# Antibody variants against an HPr phosphocarrier

The target is an HPr-family phosphocarrier protein from Eubacteriales.

Target sequence: MKEEVNGMSKKEIIVSNVSEEHNNPIAELVQVACRFDSEIILESDNRRINAKSIMGIMAFNPSKGMTVNIEANGEDEQEALVAMEKFLVCE

Starting antibody Fv, with VH and VL each numbered sequentially: VH: QITLKESGPTLVKPTQTLTLTCTFSGFSLNTVDLEISWIRQPPGKALEWLASITYADHTTNNPSLKSRLTVTKDTSKNQVVLTMTNMDPVDTATYYCARYLSIRYYGDIFDVWGQGTLVTVSS VL: DIQMTQSPSSLSTSVGDRVTITCRASQGIFKPLAWYQQKPGKAPKLLIYAASRLQSGVASRFSGSGSGTDFTFTISSLQPEDVATYFCQQLLDYPATFGQGTKLEIK

Predicted complex (target, then binder):
Amino acid sequence: MKEEVNGMSKKEIIVSNVSEEHNNPIAELVQVACRFDSEIILESDNRRINAKSIMGIMAFNPSKGMTVNIEANGEDEQEALVAMEKFLVCE
Amino acid sequence: QITLKESGPTLVKPTQTLTLTCTFSGFSLNTVDLEISWIRQPPGKALEWLASITYADHTTNNPSLKSRLTVTKDTSKNQVVLTMTNMDPVDTATYYCARYLSIRYYGDIFDVWGQGTLVTVSS
Amino acid sequence: DIQMTQSPSSLSTSVGDRVTITCRASQGIFKPLAWYQQKPGKAPKLLIYAASRLQSGVASRFSGSGSGTDFTFTISSLQPEDVATYFCQQLLDYPATFGQGTKLEIK
């Protein structure tokens, strides 16, 4: 269920087979995030990272079965949320 | 005012181990959006990224030099230390430390660099 | 590793001229690309980040554009103090890699 908090959109997902479905999932996820003007944050287990940061995504290491909250804030926040979810759930 | 400064020997003999210290001020290495990186530049050549370290001691090393590099920190002194083994004349370069910062909306940058220190490797 | 190839390797032109330097990545990067200025004996200075964003305190005659694999750095009207080497850098994936540089001189 999507939920807007303080002018942002957020959604909880469970990461799918990203290592099997994407050739270089860490760099590709950064590329997806960088297409949007919105700030994009991934959160899991009290770790919050900037999705446009290769440093952050490597430390976050999204893996199959991981529960992740996606937050997007900006004019294109809905499109960003959809694209990030699509990548992480491999759709 | 944010500053970084490199210190250590300026002359090293082949096969010796180089130890350089980056002393920084004006910020703390205490969040996930910051790293300290080491970068070198041989005379007249392109910059080469060497390694980075986070506040939690997680390090990332350039694969081409991985076994030669160790990066550690001393948070009580605001220092990051690079150790590079088995020095060779081709390692002669100016060595910089730099702050690696994640910028909201835009991703990562190297926003502040030290002045650099020239290390010459010669017998 | 992502290779960054700059063109030209050197450039000599006149004060007031428009300067264009290009950088090509060996694989697609969208935005995590920076441009630096380096004067002899000095540390690099960040000018442009995220392909087109001007760093604070940098003169407006400097600009950047591009996405994907092809990026352009421009000085709209060359000034005497702009004599330096300029280079690009990608931060999409480790290791961070730099272009070989373009040495800019005034005739």

Every structure and every effect on binding described here is a computational prediction, not a measurement.

## VH Leu34 to Gln, VL Phe30 to Met

In the starting antibody, our first parent, VH Leu34 only grazes target Met55, while VL Phe30 rests against target Gln31 and Arg35. With both replaced, the design is predicted to bind less strongly than the parent.

No reliable bound structure emerges. Losing a flat ring against the target helix may matter, but the two replacements cannot be separated.

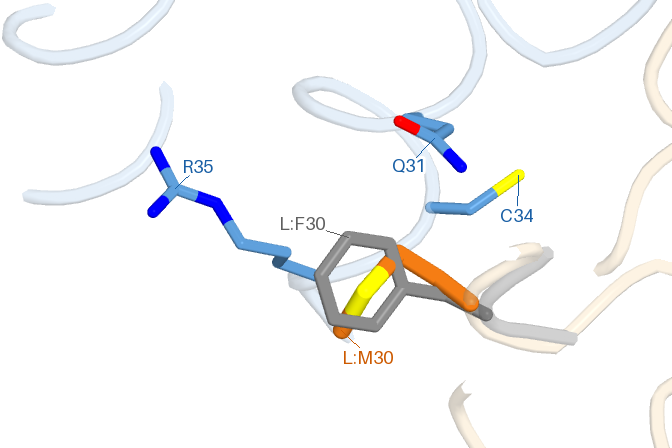
VL Phe30 to Met beside target Gln31, Cys34 and Arg35, with the old side chain gray, the new one orange and target residues blue. Throughout, dashed lines are the polar contacts of just the one model drawn; the text follows the consensus of the predictions, so the two can differ.

## VH His58 to Val

VH His58 has no consistent contact with the target. The predicted call for valine is essentially no change in binding.

Valine just brushes target Ala59, probably too lightly to matter, and the parent stays.

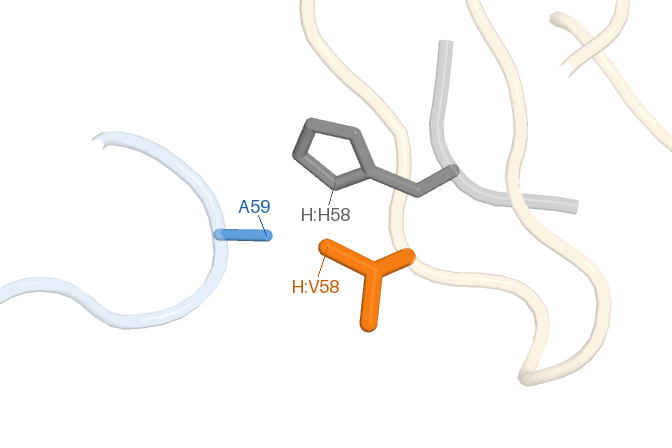
VH His58 to Val near target Ala59.

## VH Tyr105 to Trp, Gly107 to His, Asp108 to Ile

In CDR-H3, VH Tyr105 lies against target Ser38 and Glu39, and its backbone hydrogen-bonds to Lys52. VH Gly107 skims target Asn50 and Lys52, and VH Asp108 hydrogen-bonds to target Ser53. With all three replaced, predicted affinity falls sharply.

The complex cannot be modelled with confidence. Isoleucine cannot make aspartate's side-chain hydrogen bond, and the two larger rings may crowd the loop.

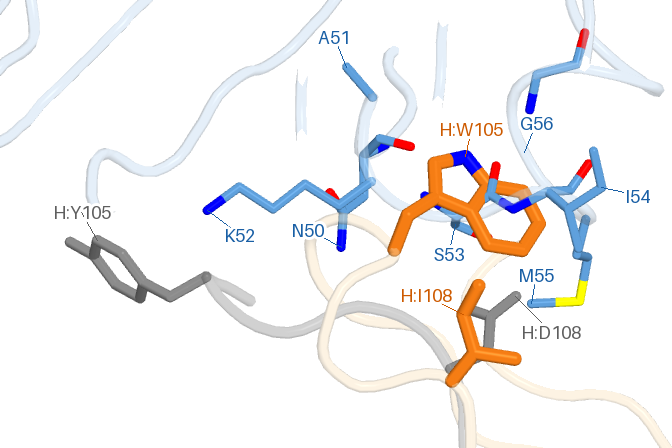
VH Tyr105 to Trp and Asp108 to Ile, overlaid on the parent's pose beside target Asn50 through Ile57.

## VL Asp93 to Leu

VL Asp93, in CDR-L3, hydrogen-bonds to target Asn24 and touches Ala27. Leucine is predicted to make the antibody bind far worse.

Its placement on the target becomes uncertain. This parent probably depends on the hydrogen bond, which a hydrocarbon side chain cannot supply.

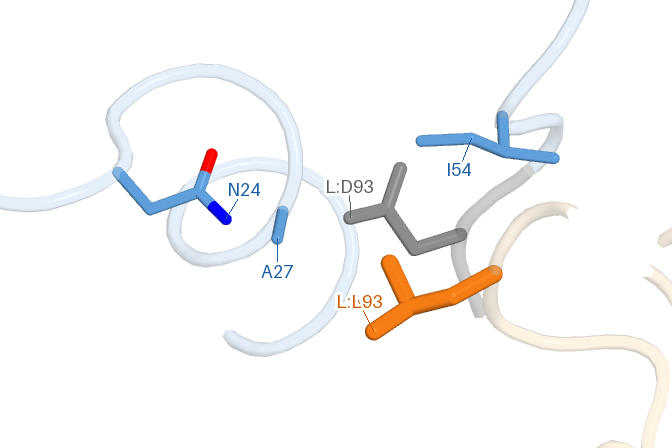
VL Asp93 to Leu near target Asn24, Ala27 and Ile54.

## VH Glu35 to Phe, VL Leu92 to Trp, VL Asp93 to Leu

VH Glu35 contacts target Met55, VL Leu92 sits on the target helix at Ala27, Val30 and Gln31, and VL Asp93 bonds to target Asn24. Against the parent, computed binding is far worse.

There is no dependable model to inspect. VL Leu93 already caused a large drop alone, so we learn little about the two aromatics.

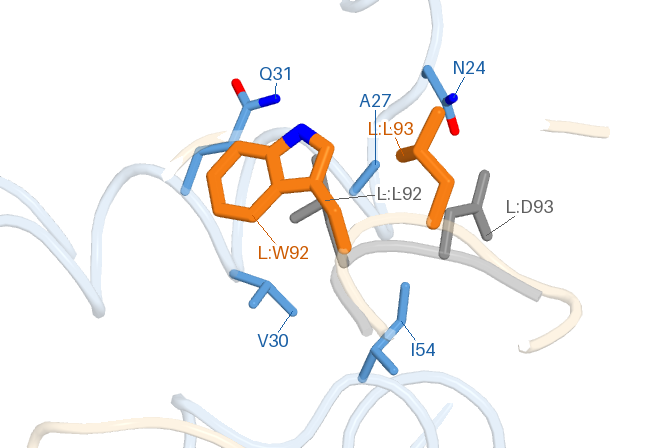
VL Leu92 to Trp and Asp93 to Leu near target Asn24, Ala27, Val30 and Gln31.

## VH Tyr100 to Ile, Tyr105 to Pro

VH Tyr100 leans on target Met55, and VH Tyr105 on target Ser38 and Glu39. With both replaced, the modelled antibody appears to bind more tightly, and it becomes the parent.

VH Ile100 still meets target Met55, and VH Pro105 keeps target Glu39 and the backbone bond to Lys52. VH Ile103 loses its backbone bond to target Asn50, but VH Arg104 gains target Ile41 and Asn50, and VH Asp108 bonds to the backbone of target Met55. Proline may stiffen CDR-H3 in a useful shape, though either replacement could be responsible.

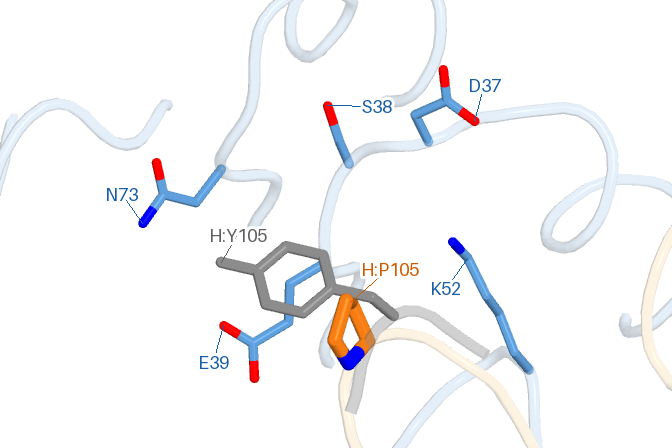
VH Tyr105 to Pro near target Ser38, Glu39 and Lys52.

## VH Ser102 to Thr

VH Ser102 hydrogen-bonds to Asn50 on a target strand. The threonine design is predicted to bind far less strongly than the parent.

No convincing complex results. Threonine keeps the hydroxyl, so its extra methyl group may disturb the bond's geometry.

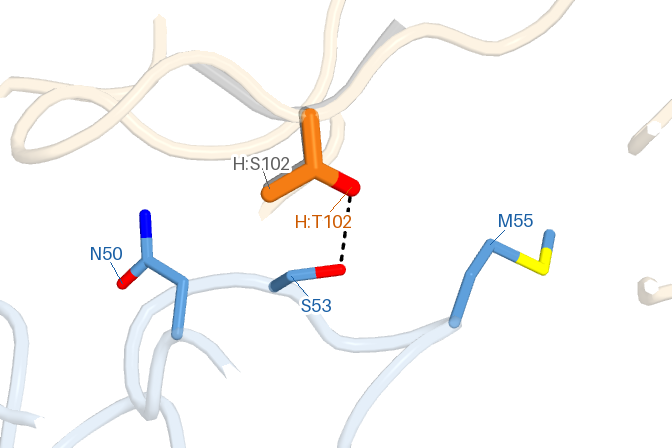
VH Ser102 to Thr near target Asn50, Ser53 and Met55.

## VH Val32 to Ile, VH Ser102 to Thr, VL Tyr94 to Val

VH Val32 touches target Ile49, VH Ser102 bonds to target Asn50, and VL Tyr94 covers target Ile54, Met55 and Met58. The predicted call for this trio is reduced binding.

VH Ile32 loses steady contact, VH Thr102 touches target Asn50 without the hydrogen bond, and the shorter VL Val94 misses target Ile54. New contacts elsewhere with target Met55 and Ala59 apparently do not make up the difference.

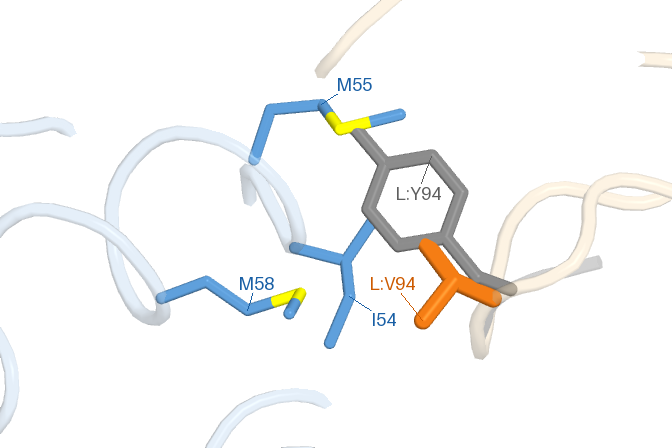
VL Tyr94 to Val near target Ile54, Met55 and Met58.

## VH Arg104 to Asp, VL Leu91 to Lys, VL Tyr94 to Ala

VH Arg104 lies across target Glu39, Ile41 and Asn50, close to the like-charged Arg48. VL Leu91 and Tyr94 share the target's hydrophobic patch around Ile54. Predicted affinity drops steeply with these replacements.

The binding arrangement is unresolved, but each could hurt: aspartate may repel target Glu39, lysine brings charge to a nonpolar surface, and alanine covers little of it.

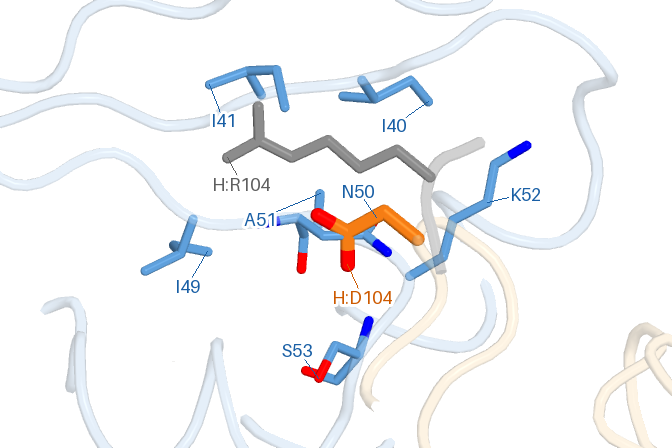
VH Arg104 to Asp, overlaid on the parent's pose near target Ile41, Asn50 and Lys52.

## VH Asp108 to Thr, VL Tyr94 to Phe

VH Asp108 hydrogen-bonds to target Ser53 and the backbone of Ile54 and Met55, beside the patch that VL Tyr94 covers. The pair of replacements is expected to make the antibody bind much worse.

No trustworthy structure is available. Aspartate suits the exposed backbone amides at the start of a helix, so its loss is the likelier cause, although the tyrosine hydroxyl could also matter.

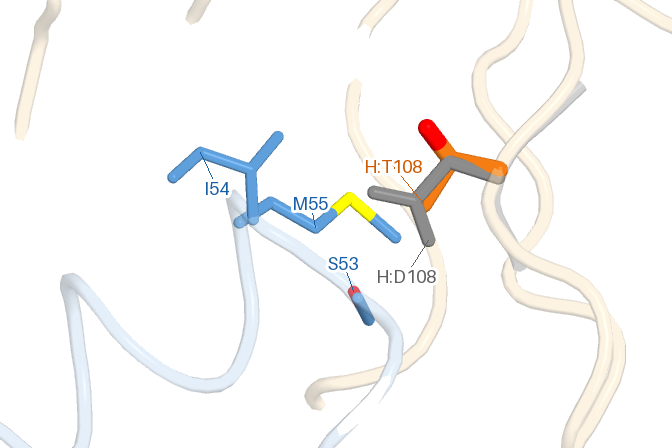
VH Asp108 to Thr, overlaid on the parent's pose near target Ser53, Ile54 and Met55.

## VH Leu101 to Glu

VH Leu101 makes only glancing contact with target Met55. Compared with the parent, the glutamate design is about equivalent in predicted binding.

Glutamate is just as peripheral, which may be why its charge is tolerated. It is not carried forward.

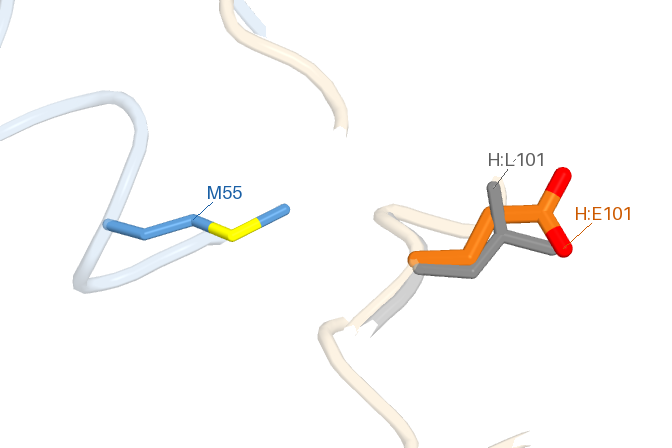
VH Leu101 to Glu near target Met55.

## VL Pro32 to Gln

VL Pro32, in CDR-L1, sits against target Cys34. With glutamine, the modelled antibody appears to bind far more tightly, and this design becomes the parent.

Glutamine keeps that contact and adds a hydrogen bond to the backbone of target Lys52. Proline's ring cannot offer this, making it a plausible source of the gain. Meanwhile, VL Leu92 leaves target Val30, and VL Asp93 loses its bond to target Asn24 and its packing against Ala27.

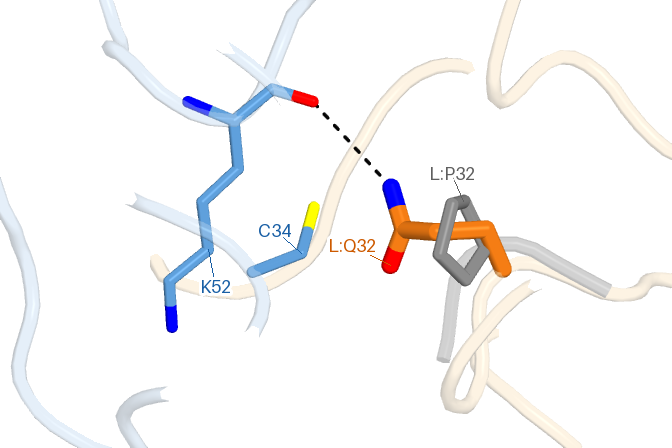
VL Pro32 to Gln near target Cys34 and Lys52.

## VH Val32 to Pro, VH Glu35 to Gly, VL Asp93 to Leu

VH Val32 contacts target Ile49, VH Glu35 contacts target Met55, and VL Asp93 now only skims target Asn24, Ala27 and Ile54. The design is predicted to bind more strongly than the parent, and all three replacements carry forward.

VH Pro32 keeps target Ile49, and VL Leu93 settles against target Ala27. VH Gly35 hardly reaches target Met55, which VH Thr54 now touches, and the VH Tyr106 backbone bonds to target Asn50. Removing an acid beside methionine may help, but no replacement can take sole credit. VL Leu93, costly earlier, is probably acceptable because the aspartate had already lost its hydrogen bond.

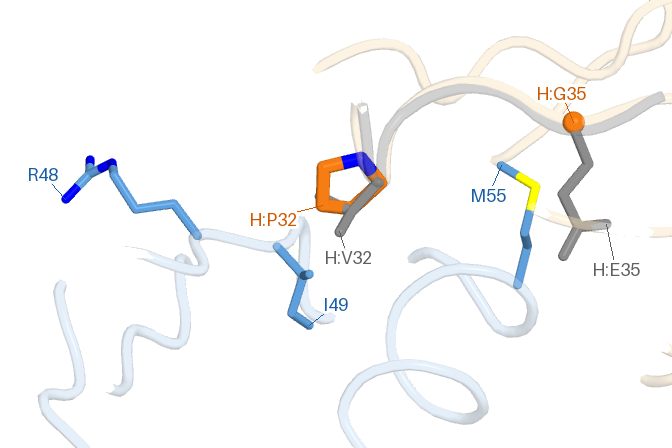
VH Val32 to Pro and Glu35 to Gly near target Arg48, Ile49 and Met55.

## VH His58 to Met, Thr60 to Tyr, Pro105 to Glu

VH His58 and Thr60 graze target Met58, while VH Pro105 rests on target Glu39. The predicted call is weaker binding.

VH Met58 and Tyr60 reach target Ala59 and Met58 respectively, but VH Glu105 puts a negative charge beside target Glu39. VH Tyr106 and VL Gln32 also lose their hydrogen bonds to the target. Repulsion and a looser loop may outweigh the added packing.

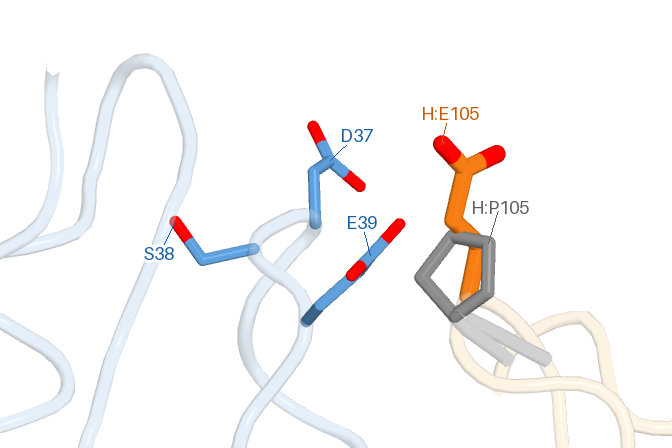
VH Pro105 to Glu near target Asp37, Ser38 and Glu39.

## VH Tyr55 to Trp

VH Tyr55, in CDR-H2, lightly touches target Arg47. With tryptophan, predicted affinity stays about level.

The larger ring reaches target Ile49, Met55 and Ala59, while VH Pro32 loses target Ile49. The contacts may simply trade off, and the parent stays.

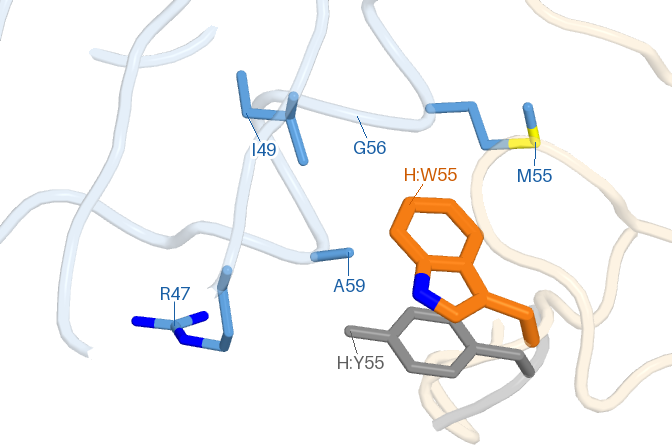
VH Tyr55 to Trp near target Arg47, Ile49, Met55 and Ala59.

## VH His58 to Val, Ser102 to Val, Tyr106 to Gln

VH His58 brushes target Met58, while VH Ser102 and the VH Tyr106 backbone both bond to target Asn50. These replacements are predicted to make the antibody bind worse.

Both valines find packing partners, but the bonds to target Asn50 disappear, as does the one from VH Pro105 to target Lys52. Since VH Val58 was neutral in an earlier parent, the CDR-H3 replacements are the likelier cause.

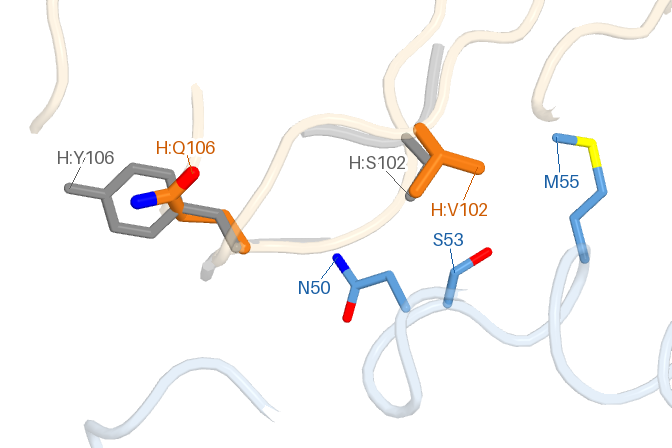
VH Ser102 to Val and Tyr106 to Gln near target Asn50, Ser53 and Met55.

## VL Phe30 to Ile

VL Phe30 spans target Gln31, Cys34 and Arg35. Against the parent, isoleucine gives roughly equivalent computed binding.

It keeps target Gln31 and Cys34, which may be enough. VL Gln32 loses its bond to target Lys52 at no evident cost, so that bond may not fully explain glutamine's benefit. The parent is retained.

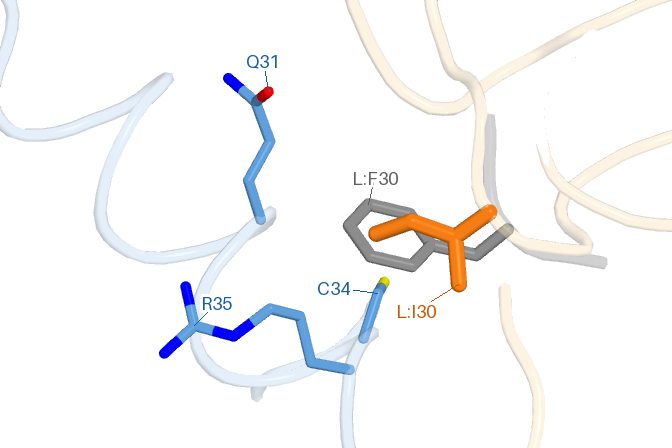
VL Phe30 to Ile near target Gln31, Cys34 and Arg35.

## The resulting antibody

The best design overall carries VH Val32 to Pro, Glu35 to Gly, Tyr100 to Ile and Tyr105 to Pro, plus VL Pro32 to Gln and Asp93 to Leu. Its predicted binding is far better than the starting antibody's.

Final sequence: VH: QITLKESGPTLVKPTQTLTLTCTFSGFSLNTPDLGISWIRQPPGKALEWLASITYADHTTNNPSLKSRLTVTKDTSKNQVVLTMTNMDPVDTATYYCARILSIRPYGDIFDVWGQGTLVTVSS VL: DIQMTQSPSSLSTSVGDRVTITCRASQGIFKQLAWYQQKPGKAPKLLIYAASRLQSGVASRFSGSGSGTDFTFTISSLQPEDVATYFCQQLLLYPATFGQGTKLEIK

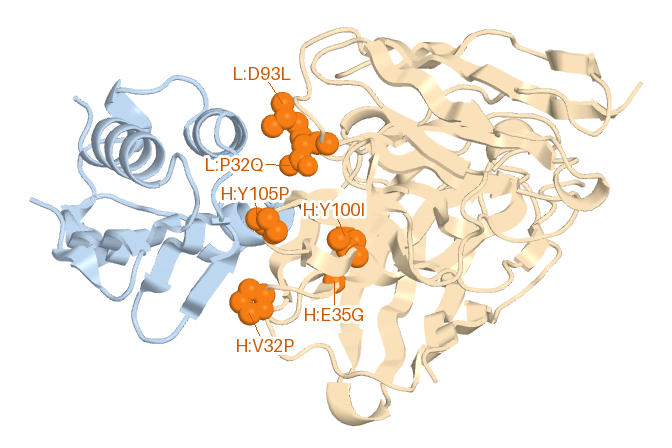
The final complex, with the target pale blue, the antibody pale orange and side chains that differ from the start as orange spheres.

## What this target wants

The predictions favor precise polar contacts from CDR-H3: serine at VH 102 for target Asn50, aspartate at VH 108 for target Ser53 and the helix start beyond it, and backbone bonds from VH 105 and 106 to target Lys52 and Asn50. Arginine at VH 104 and proline at VH 105 suit the surface around target Glu39. Glutamine at VL 32, reaching target Cys34 and Lys52, gives the clearest single gain.

Around these, the favored side chains are largely hydrophobic. VH Ile100, VL Leu91 and VL Tyr94 cover the target's Ile54, Met55 and Met58 patch, while VL Phe30, Leu92 and Leu93 line the target helix from Ala27 to Arg35.

The predictions argue against branched residues at VH 102 and, less directly, against acids near target Glu39, replacing VH Asp108 or shrinking VL Tyr94. Avoid trading an engaged hydrogen bond for extra packing: leucine at VL 93 appears in an improved design only after the aspartate's bond has gone.